# Mutations in a minibinder against ferredoxin-3

The target is ferredoxin-3 from Desulfitobacteriaceae.

Target sequence: MIDCRTFGGFSWTPLYVETIDKDKCFGCGRCVKLCVQKCLGLESFEDDEGTERHVAVIVSKDQCIGCQSCGSVCVRKAHTFKAKSA

Starting binder: SRFMVINMARRIKRRLKKYPDLSRDAIRYVDLIIRAVKNGESAFYAFQQLHRSLGRTINFVGLYSPEKEDYFIDVMADSNKMMGAYIKMLNQ

Co-folded model of the target and the binder:
């Protein structure tokens, strides 16, 4: 487990993307666009009413650096994050 | 390298100065990243605060300006590239 501290005792621990709640996501693409590590992508699907919708999906956790930026831009709070297990 | 990260930070700071009233906190955190990298201190807290600040700005400008929203998303993407470069620097 990585534990980074400031001089004032504030710590930062990377929390890696764990899940995206597809019921909360409305497909805006902000998180996909900003994730330069390419951990996320958009999938298209047809909803029950026949409308094309998009949802963010996790395509690779291996490249995640734990920055949590995808959560910071999500107005739907669809992302969960988890510390890497020791 | 250390110089690569500092140069990326300076570029991001210049981009933020296009909208200085929206970016005051973000610019401050970029300066903290530069100081931390120069001093061999951890920059992770400053990265976290930068990303939280940019997220708030994106959500705010998204209410009225798709152009500014796209601009700040692109700046945040640049910051994520910088964080990746910073992590590579630490592994050298």
């Amino acid at each position: 487990m990585i534990d980074c501290r400031t001089f004032g005792g504030f710590s930062w621990t990377p929390l890696y993307v764990e899940t995206i709640d597809k019921d909360k996501c409305f497909g805006c693409g902000r998180c996909v666009k900003l994730c330069v590590q390419k951990c996320l992508g958009l999938e298209s699907f047809e909803d029950d009413e026949g409308t094309e919708r998009h949802v963010a999906v996790i395509v690779s956790k291996d490249q995640c650096i734990g920055c949590q930026s995808c959560g910071s831009v999500c107005v739907r709070k669809a992302h969960t994050f988890k510390a890497k297990s020791a | 390298s250390r110089f690569m990260v500092i140069n990326m930070a300076r570029r991001i700071k210049r981009r933020l100065k296009k909208y200085p009233d929206l970016s005051r906190d973000a610019i401050r955190y970029v300066d903290l990243i530069i100081r931390a990298v120069k001093n061999g201190e951890s920059a992770f807290y400053a990265f976290q605060q930068l990303h939280r600040s940019l997220g708030r700005t994106i959500n705010f400008v998204g209410l009225y300006s798709p152009e500014k929203e796209d601009y700040f998303i692109d700046v945040m993407a640049d910051s994520n590239k910088m964080m990746g470069a910073y992590i590579k620097m630490l592994n050298q």

All structures and changes in binding described here come from computation, not from measurement.

## Helix 3 near target Trp12 and Ser72

Phe44Asp ranks worse than the reference, meaning the best design so far, which here is the starting binder. In helix 3 of the binder, Phe44 rests against target Trp12, whereas the aspartate variant cannot be placed on the target with confidence. A small, charged side chain is probably a poor partner for the broad indole ring. Phe44 stays.

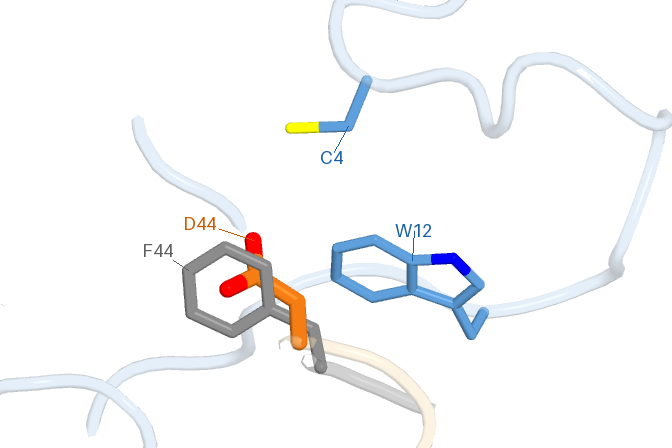
Phe44Asp beside target Cys4 and Trp12, with the old side chain in gray, the new one in orange and target residues in blue. Each close-up shows one of several predicted models, with close polar atoms joined by dashes; the discussion ignores those that don't recur across predictions.

Arg52Glu is predicted to strengthen binding and becomes the reference. Both side chains only graze target Ser72, so direct contact does not explain the gain. Elsewhere, binder Gln48 gains a hydrogen bond to target Trp12. Binder Asn80 gives up hydrogen bonds to target Ser69 and the Leu34 backbone, instead settling against target Val36 and bonding to its backbone. The charge reversal may act through this rearrangement.

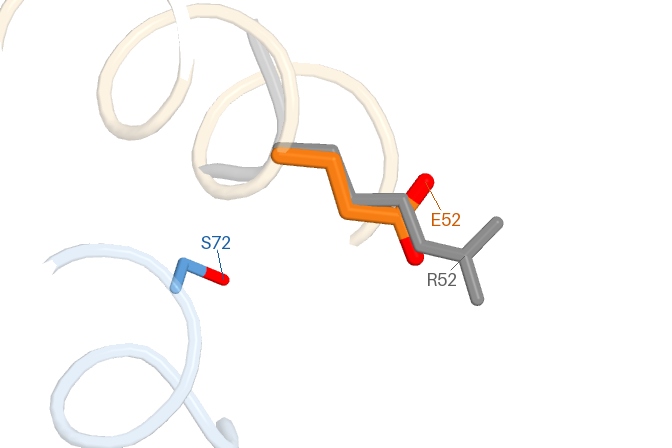
Arg52Glu next to target Ser72.

## Helices 3 and 4 around target Leu34, Trp12 and Arg30

Asp78Glu, in helix 4, ranks about level with the reference and is not kept. Neither acid makes lasting contact with the target, which may be why the extra methylene matters little. The hydrogen bond from binder Gln48 to target Trp12 disappears at no evident cost.

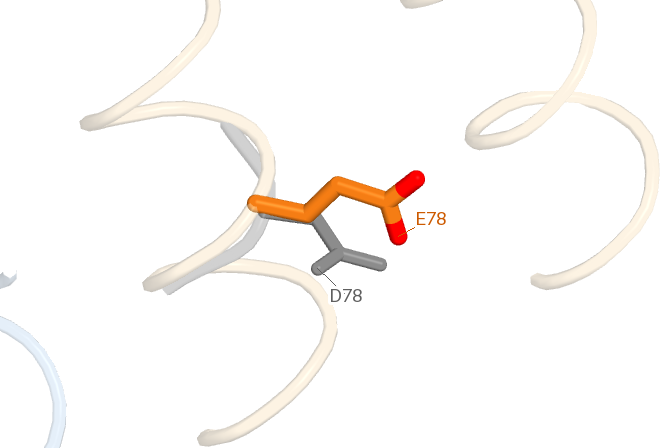
Asp78Glu, with no target residue near enough to be drawn.

The Ala77Leu variant is expected to be a much weaker binder and is dropped. Leucine touches target Leu34 just as alanine does, but binder His51 loses its hydrogen bond to target Ser69, and binder Ile58 leaves target Arg30. Binder Asn80 also returns to its starting hydrogen bonds. The larger side chain probably does not fit the space against Leu34 and displaces both helices.

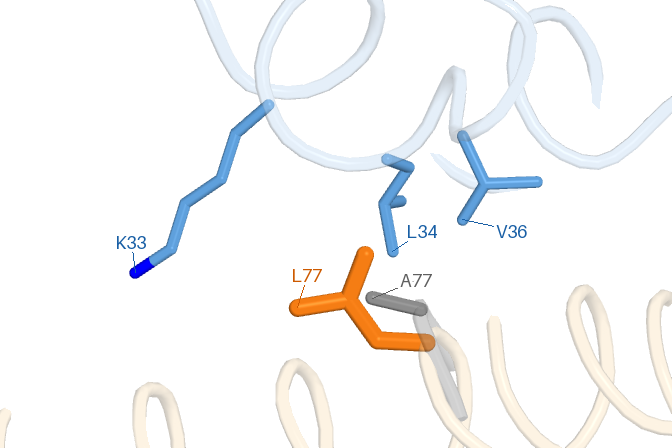
Ala77Leu among target Lys33, Leu34 and Val36.

Gln48Asn is predicted to be harmless but no improvement, so glutamine remains. The shorter amide still lies against target Trp12, although it no longer forms a hydrogen bond to it. As with Asp78Glu, that bond appears dispensable.

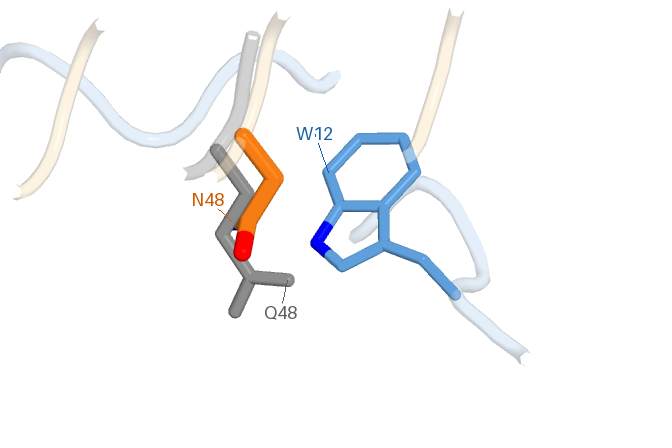
Gln48Asn alongside target Trp12.

A variant combining Gln48Asp, Ile58Glu and Ala77Val ranks far lower and is discarded. In the reference, these positions meet target Trp12, Arg30 and Leu34, respectively; the variant has no reliable binding geometry. Valine may crowd position 77 as leucine seems to, and the new carboxylates may be costly to bury, but the effects cannot be separated.

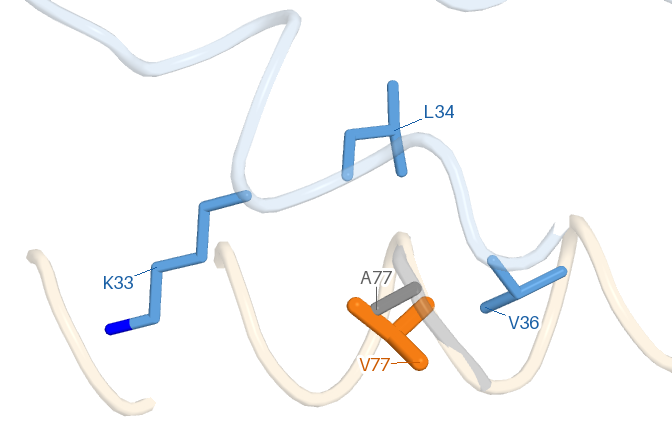
Ala77Val, one mutation of the three, with target Lys33, Leu34 and Val36.

Asn59Met leaves the ranking essentially unchanged and is not adopted. Binder Asn59, in helix 3, hydrogen-bonds to target Arg30 and touches Val75. Methionine forfeits the bond but reaches both Val73 and Val75 of the target. Binder Gln48 also loses its bond to target Trp12, and binder Ile58 its contact with Arg30. The added nonpolar packing plausibly offsets these losses.

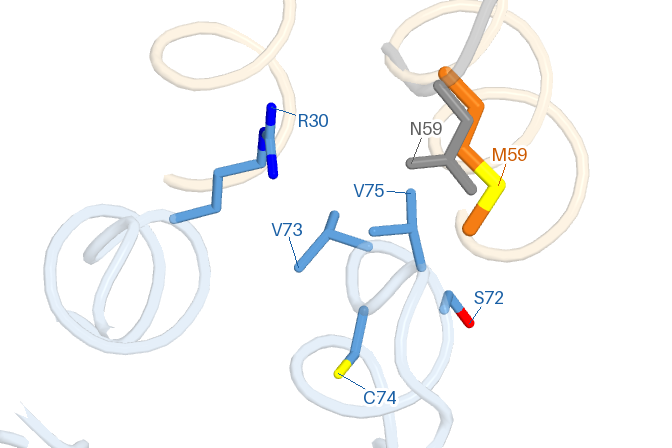
Asn59Met with target Arg30 and the stretch from Ser72 to Val75.

## Helix 4 at target Lys33 and Ile65

Asp74His is predicted to be very harmful, and aspartate is retained. Binder Asp74 forms a salt bridge with target Lys33, while the histidine variant yields no trustworthy complex. Histidine is bulkier and mostly uncharged at neutral pH, so loss of the charge pair is a likely cause.

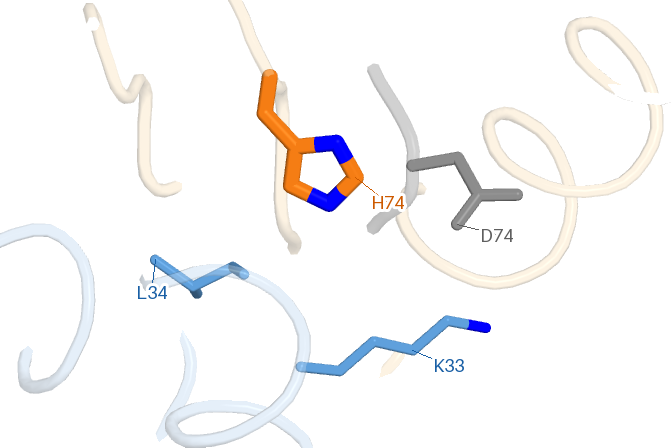
Asp74His near target Lys33 and Leu34, with the variant superimposed on the reference pose.

Ile87Val ranks far worse and is also set aside. Binder Ile87 lies against target Ile65, but valine, one carbon smaller, holds no consistent contact. Binder Tyr45 also loses its packing against target Phe10, and binder Asn80 trades hydrogen bonds with target Val36 and Gln37 for its starting partners. The reach of isoleucine seems to help hold this end of helix 4 in position.

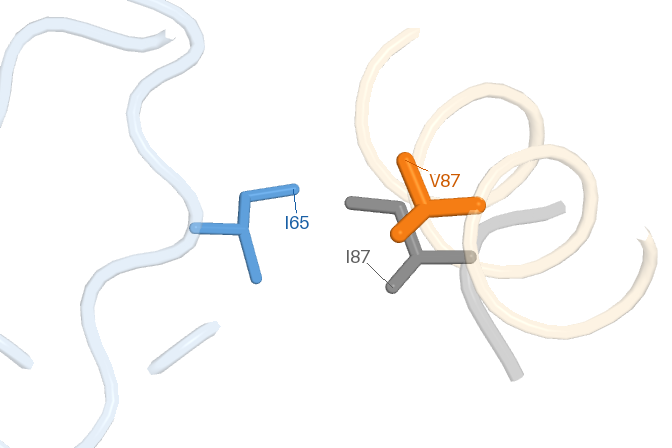
Ile87Val opposite target Ile65.

## The faces toward target Ser72, Val73 and Cys67

Ile58Thr is predicted to be helpful and joins Glu52 in the reference. In helix 3, isoleucine leans on target Arg30, whereas threonine sits against target Val73. Binder His51 gains packing against target Ser69, as does binder Asn59 against Val73. The smaller side chain, still branched and bearing a methyl group, may let the helix settle more snugly.

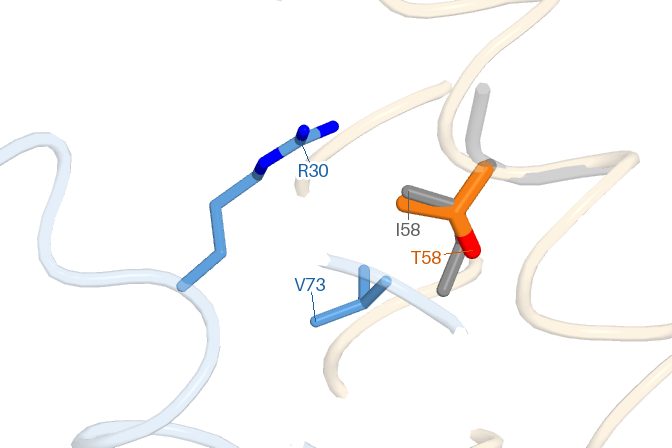
Ile58Thr with target Arg30 and Val73.

Together, Gln48Leu, Glu52His and Glu69Trp are predicted to weaken binding, and none is kept. Binder Leu48 still touches target Trp12 but cannot hydrogen-bond to it, and binder Trp69 touches target Arg30 without the former salt bridge. Binder His52 gains a hydrogen bond to target Ser72, and binder His51 gains packing against target Cys67, while binder Met83 parts from Trp12. The lost salt bridge could outweigh the gains, although no variant tests it alone.

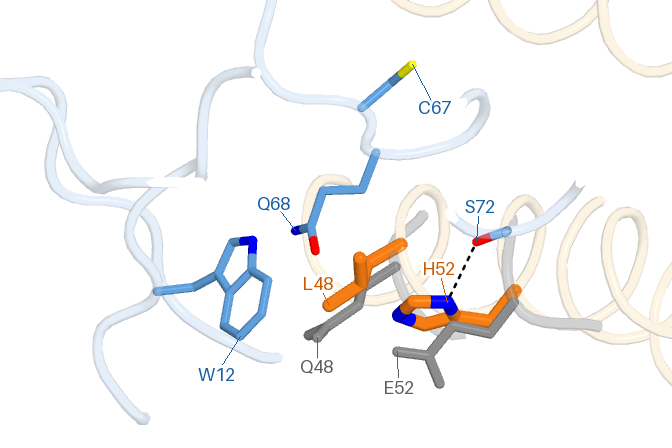
Gln48Leu and Glu52His with target Trp12, Cys67, Gln68 and Ser72.

The variant carrying Phe44Trp, Asn80Tyr and Met83Leu is expected to be a far weaker binder, so the reference stands. In the reference, binder Phe44 meets target Trp12, binder Asn80 hydrogen-bonds to target Gln37 and the Val36 backbone, and binder Met83 spans target Trp12, Ile65 and Cys67. The variant's placement is too uncertain to assign contacts. Larger rings could crowd the interface, and leucine may lack methionine's flexible reach, but no single mutation can be blamed.

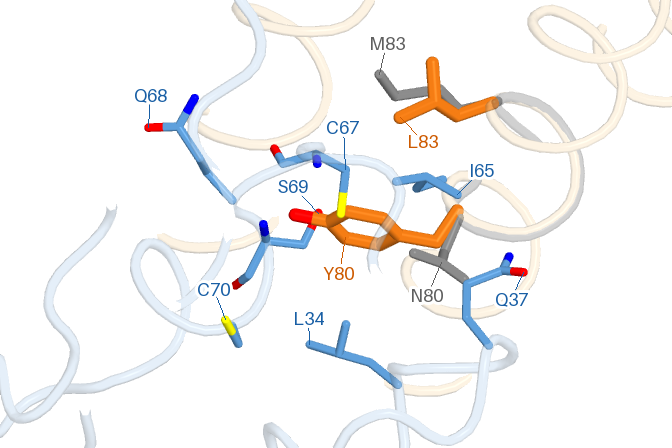
Asn80Tyr and Met83Leu overlaid on the reference pose, with target residues including Leu34, Gln37, Ile65 and Cys67.

## Helices 2 and 3 and the loop between them

Leu32Ile is predicted to be neutral and is not carried forward. This helix 2 position has no stable contact with the target in either form, consistent with an exchange of similar hydrophobic residues having little effect.

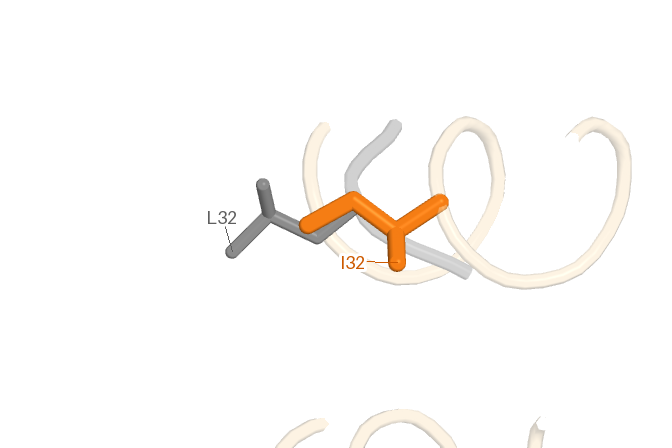
Leu32Ile, with no target residue within drawing distance.

Thr58Gln ranks lower, leaving threonine in place. Glutamine keeps the contact with target Val73 and adds a hydrogen bond to target Arg30. Its binder neighbor Asn59, however, loses its hydrogen bonds to Arg30 and the target Ser72 backbone, along with its packing against Val73. The longer side chain appears to compete with Asn59, so a new hydrogen bond can come at a net cost.

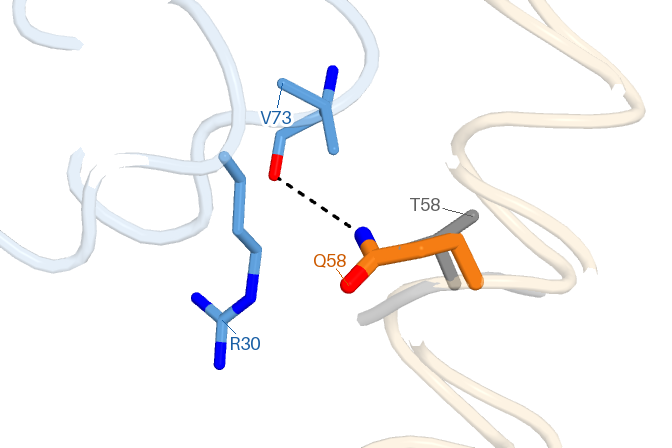
Thr58Gln beside target Arg30 and Val73.

Gly55Val is predicted to weaken binding sharply and is rejected. Binder Gly55, in helix 3, just brushes target Ser72 and Val73, and with valine no dependable bound arrangement emerges. Glycine probably allows a close approach that a branched side chain would block.

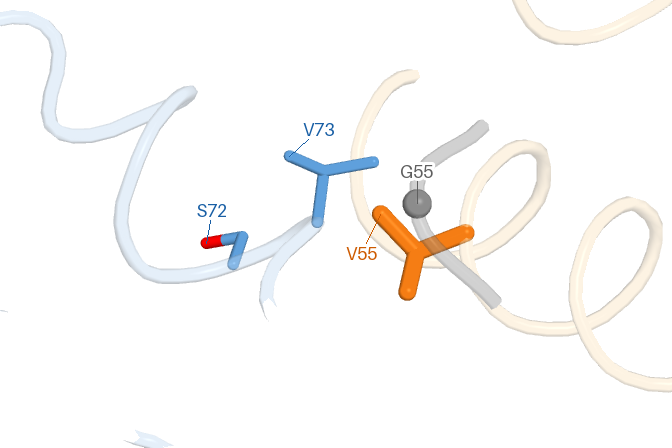
Gly55Val facing target Ser72 and Val73.

The combination of Gly40Ser, Phe44Pro and Ile87Met ranks worse and is not retained. Binder loop position 40 has no persistent target contact before or after. Binder Pro44 keeps the contact with target Trp12 and adds one with Cys4, while binder Met87 still meets target Ile65. The contacts therefore do not explain the decline, though proline offers less surface than phenylalanine and constrains the backbone.

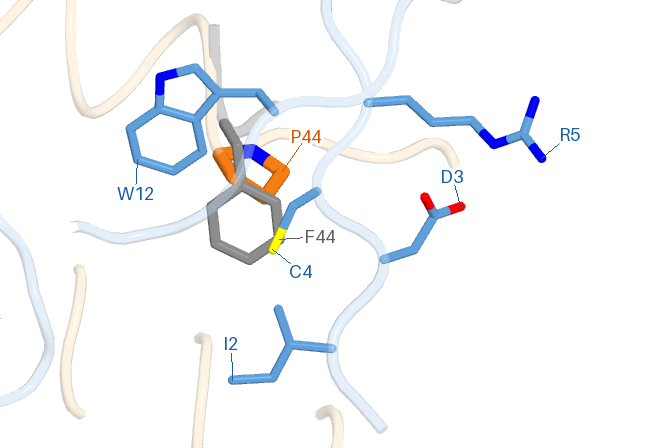
Phe44Pro with target Trp12 and the segment from Ile2 to Arg5.

With Glu41Arg, Tyr45Glu and Pro66Lys, the design is expected to be a stronger binder, and all three mutations enter the reference. Binder loop position 41 loses a faint contact with target Phe7. Binder Tyr45 skims target Phe10 and Trp12, whereas Glu45 skims only Trp12, and binder position 66 engages the target in neither form. These marginal contacts do not account for the gain. Removing proline might steady helix 4, or the new charges might help, but neither effect is isolated.

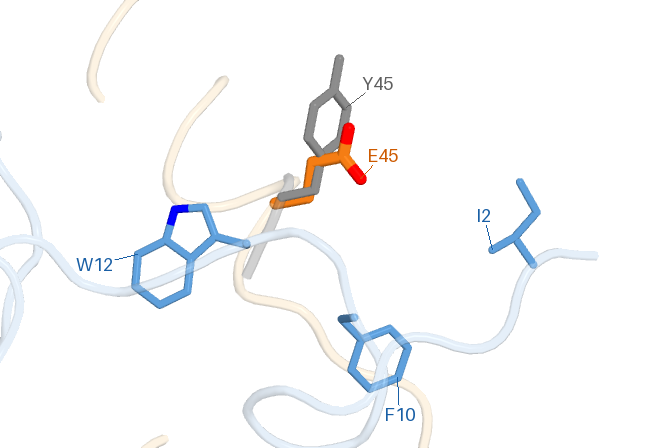
Tyr45Glu near target Ile2, Phe10 and Trp12.

## The interface as a whole

The best design carries Glu41Arg, Tyr45Glu, Arg52Glu, Ile58Thr and Pro66Lys. It ranks far higher than the starting binder, and its interface is predicted with confidence.

Final binder: SRFMVINMARRIKRRLKKYPDLSRDAIRYVDLIIRAVKNGRSAFEAFQQLHESLGRTTNFVGLYSKEKEDYFIDVMADSNKMMGAYIKMLNQ

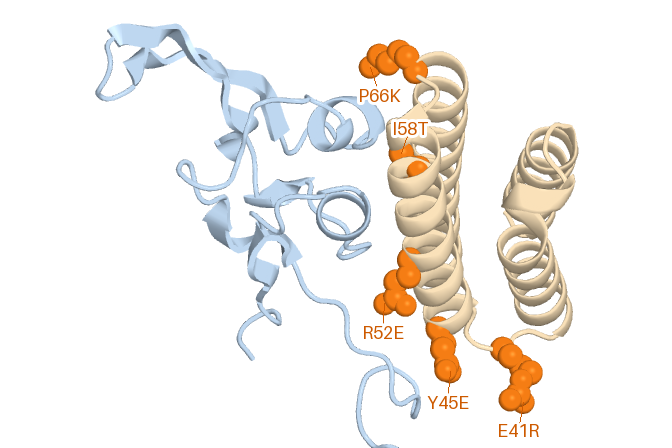
The final complex, with the target in pale blue, the binder in pale orange and side chains that differ from the start as orange spheres.

The predictions favor a binder that presents well-fitted nonpolar side chains from helices 3 and 4. These are an aromatic Phe44 against target Trp12, a small Ala77 against target Leu34, and an Ile87 long enough to reach target Ile65. Binder Met83 bridges target Trp12, Ile65 and Cys67, and binder Met76 covers target Leu34, Ser69 and Val73, though neither is tested alone. Opposite target Val73, compact residues are preferred: glycine at binder position 55 and threonine at 58.

The favored designs also pair acids with the target's basic residues, binder Asp74 with Lys33 and binder Glu69 with Arg30, with more direct evidence for Asp74. Binder His51, Asn59 and Asn80 supply hydrogen bonds to target side chains and backbone, although position 59 also tolerates methionine. Position 48 accepts either amide against target Trp12, and position 52 fares better with glutamate than with arginine.

The predictions argue against adding bulk at binder positions 55 and 77, shortening Ile87, placing aspartate at 44 or removing the acid at 74. They also disfavor a new hydrogen bond that displaces a neighbor's contacts, as glutamine's appears to at position 58.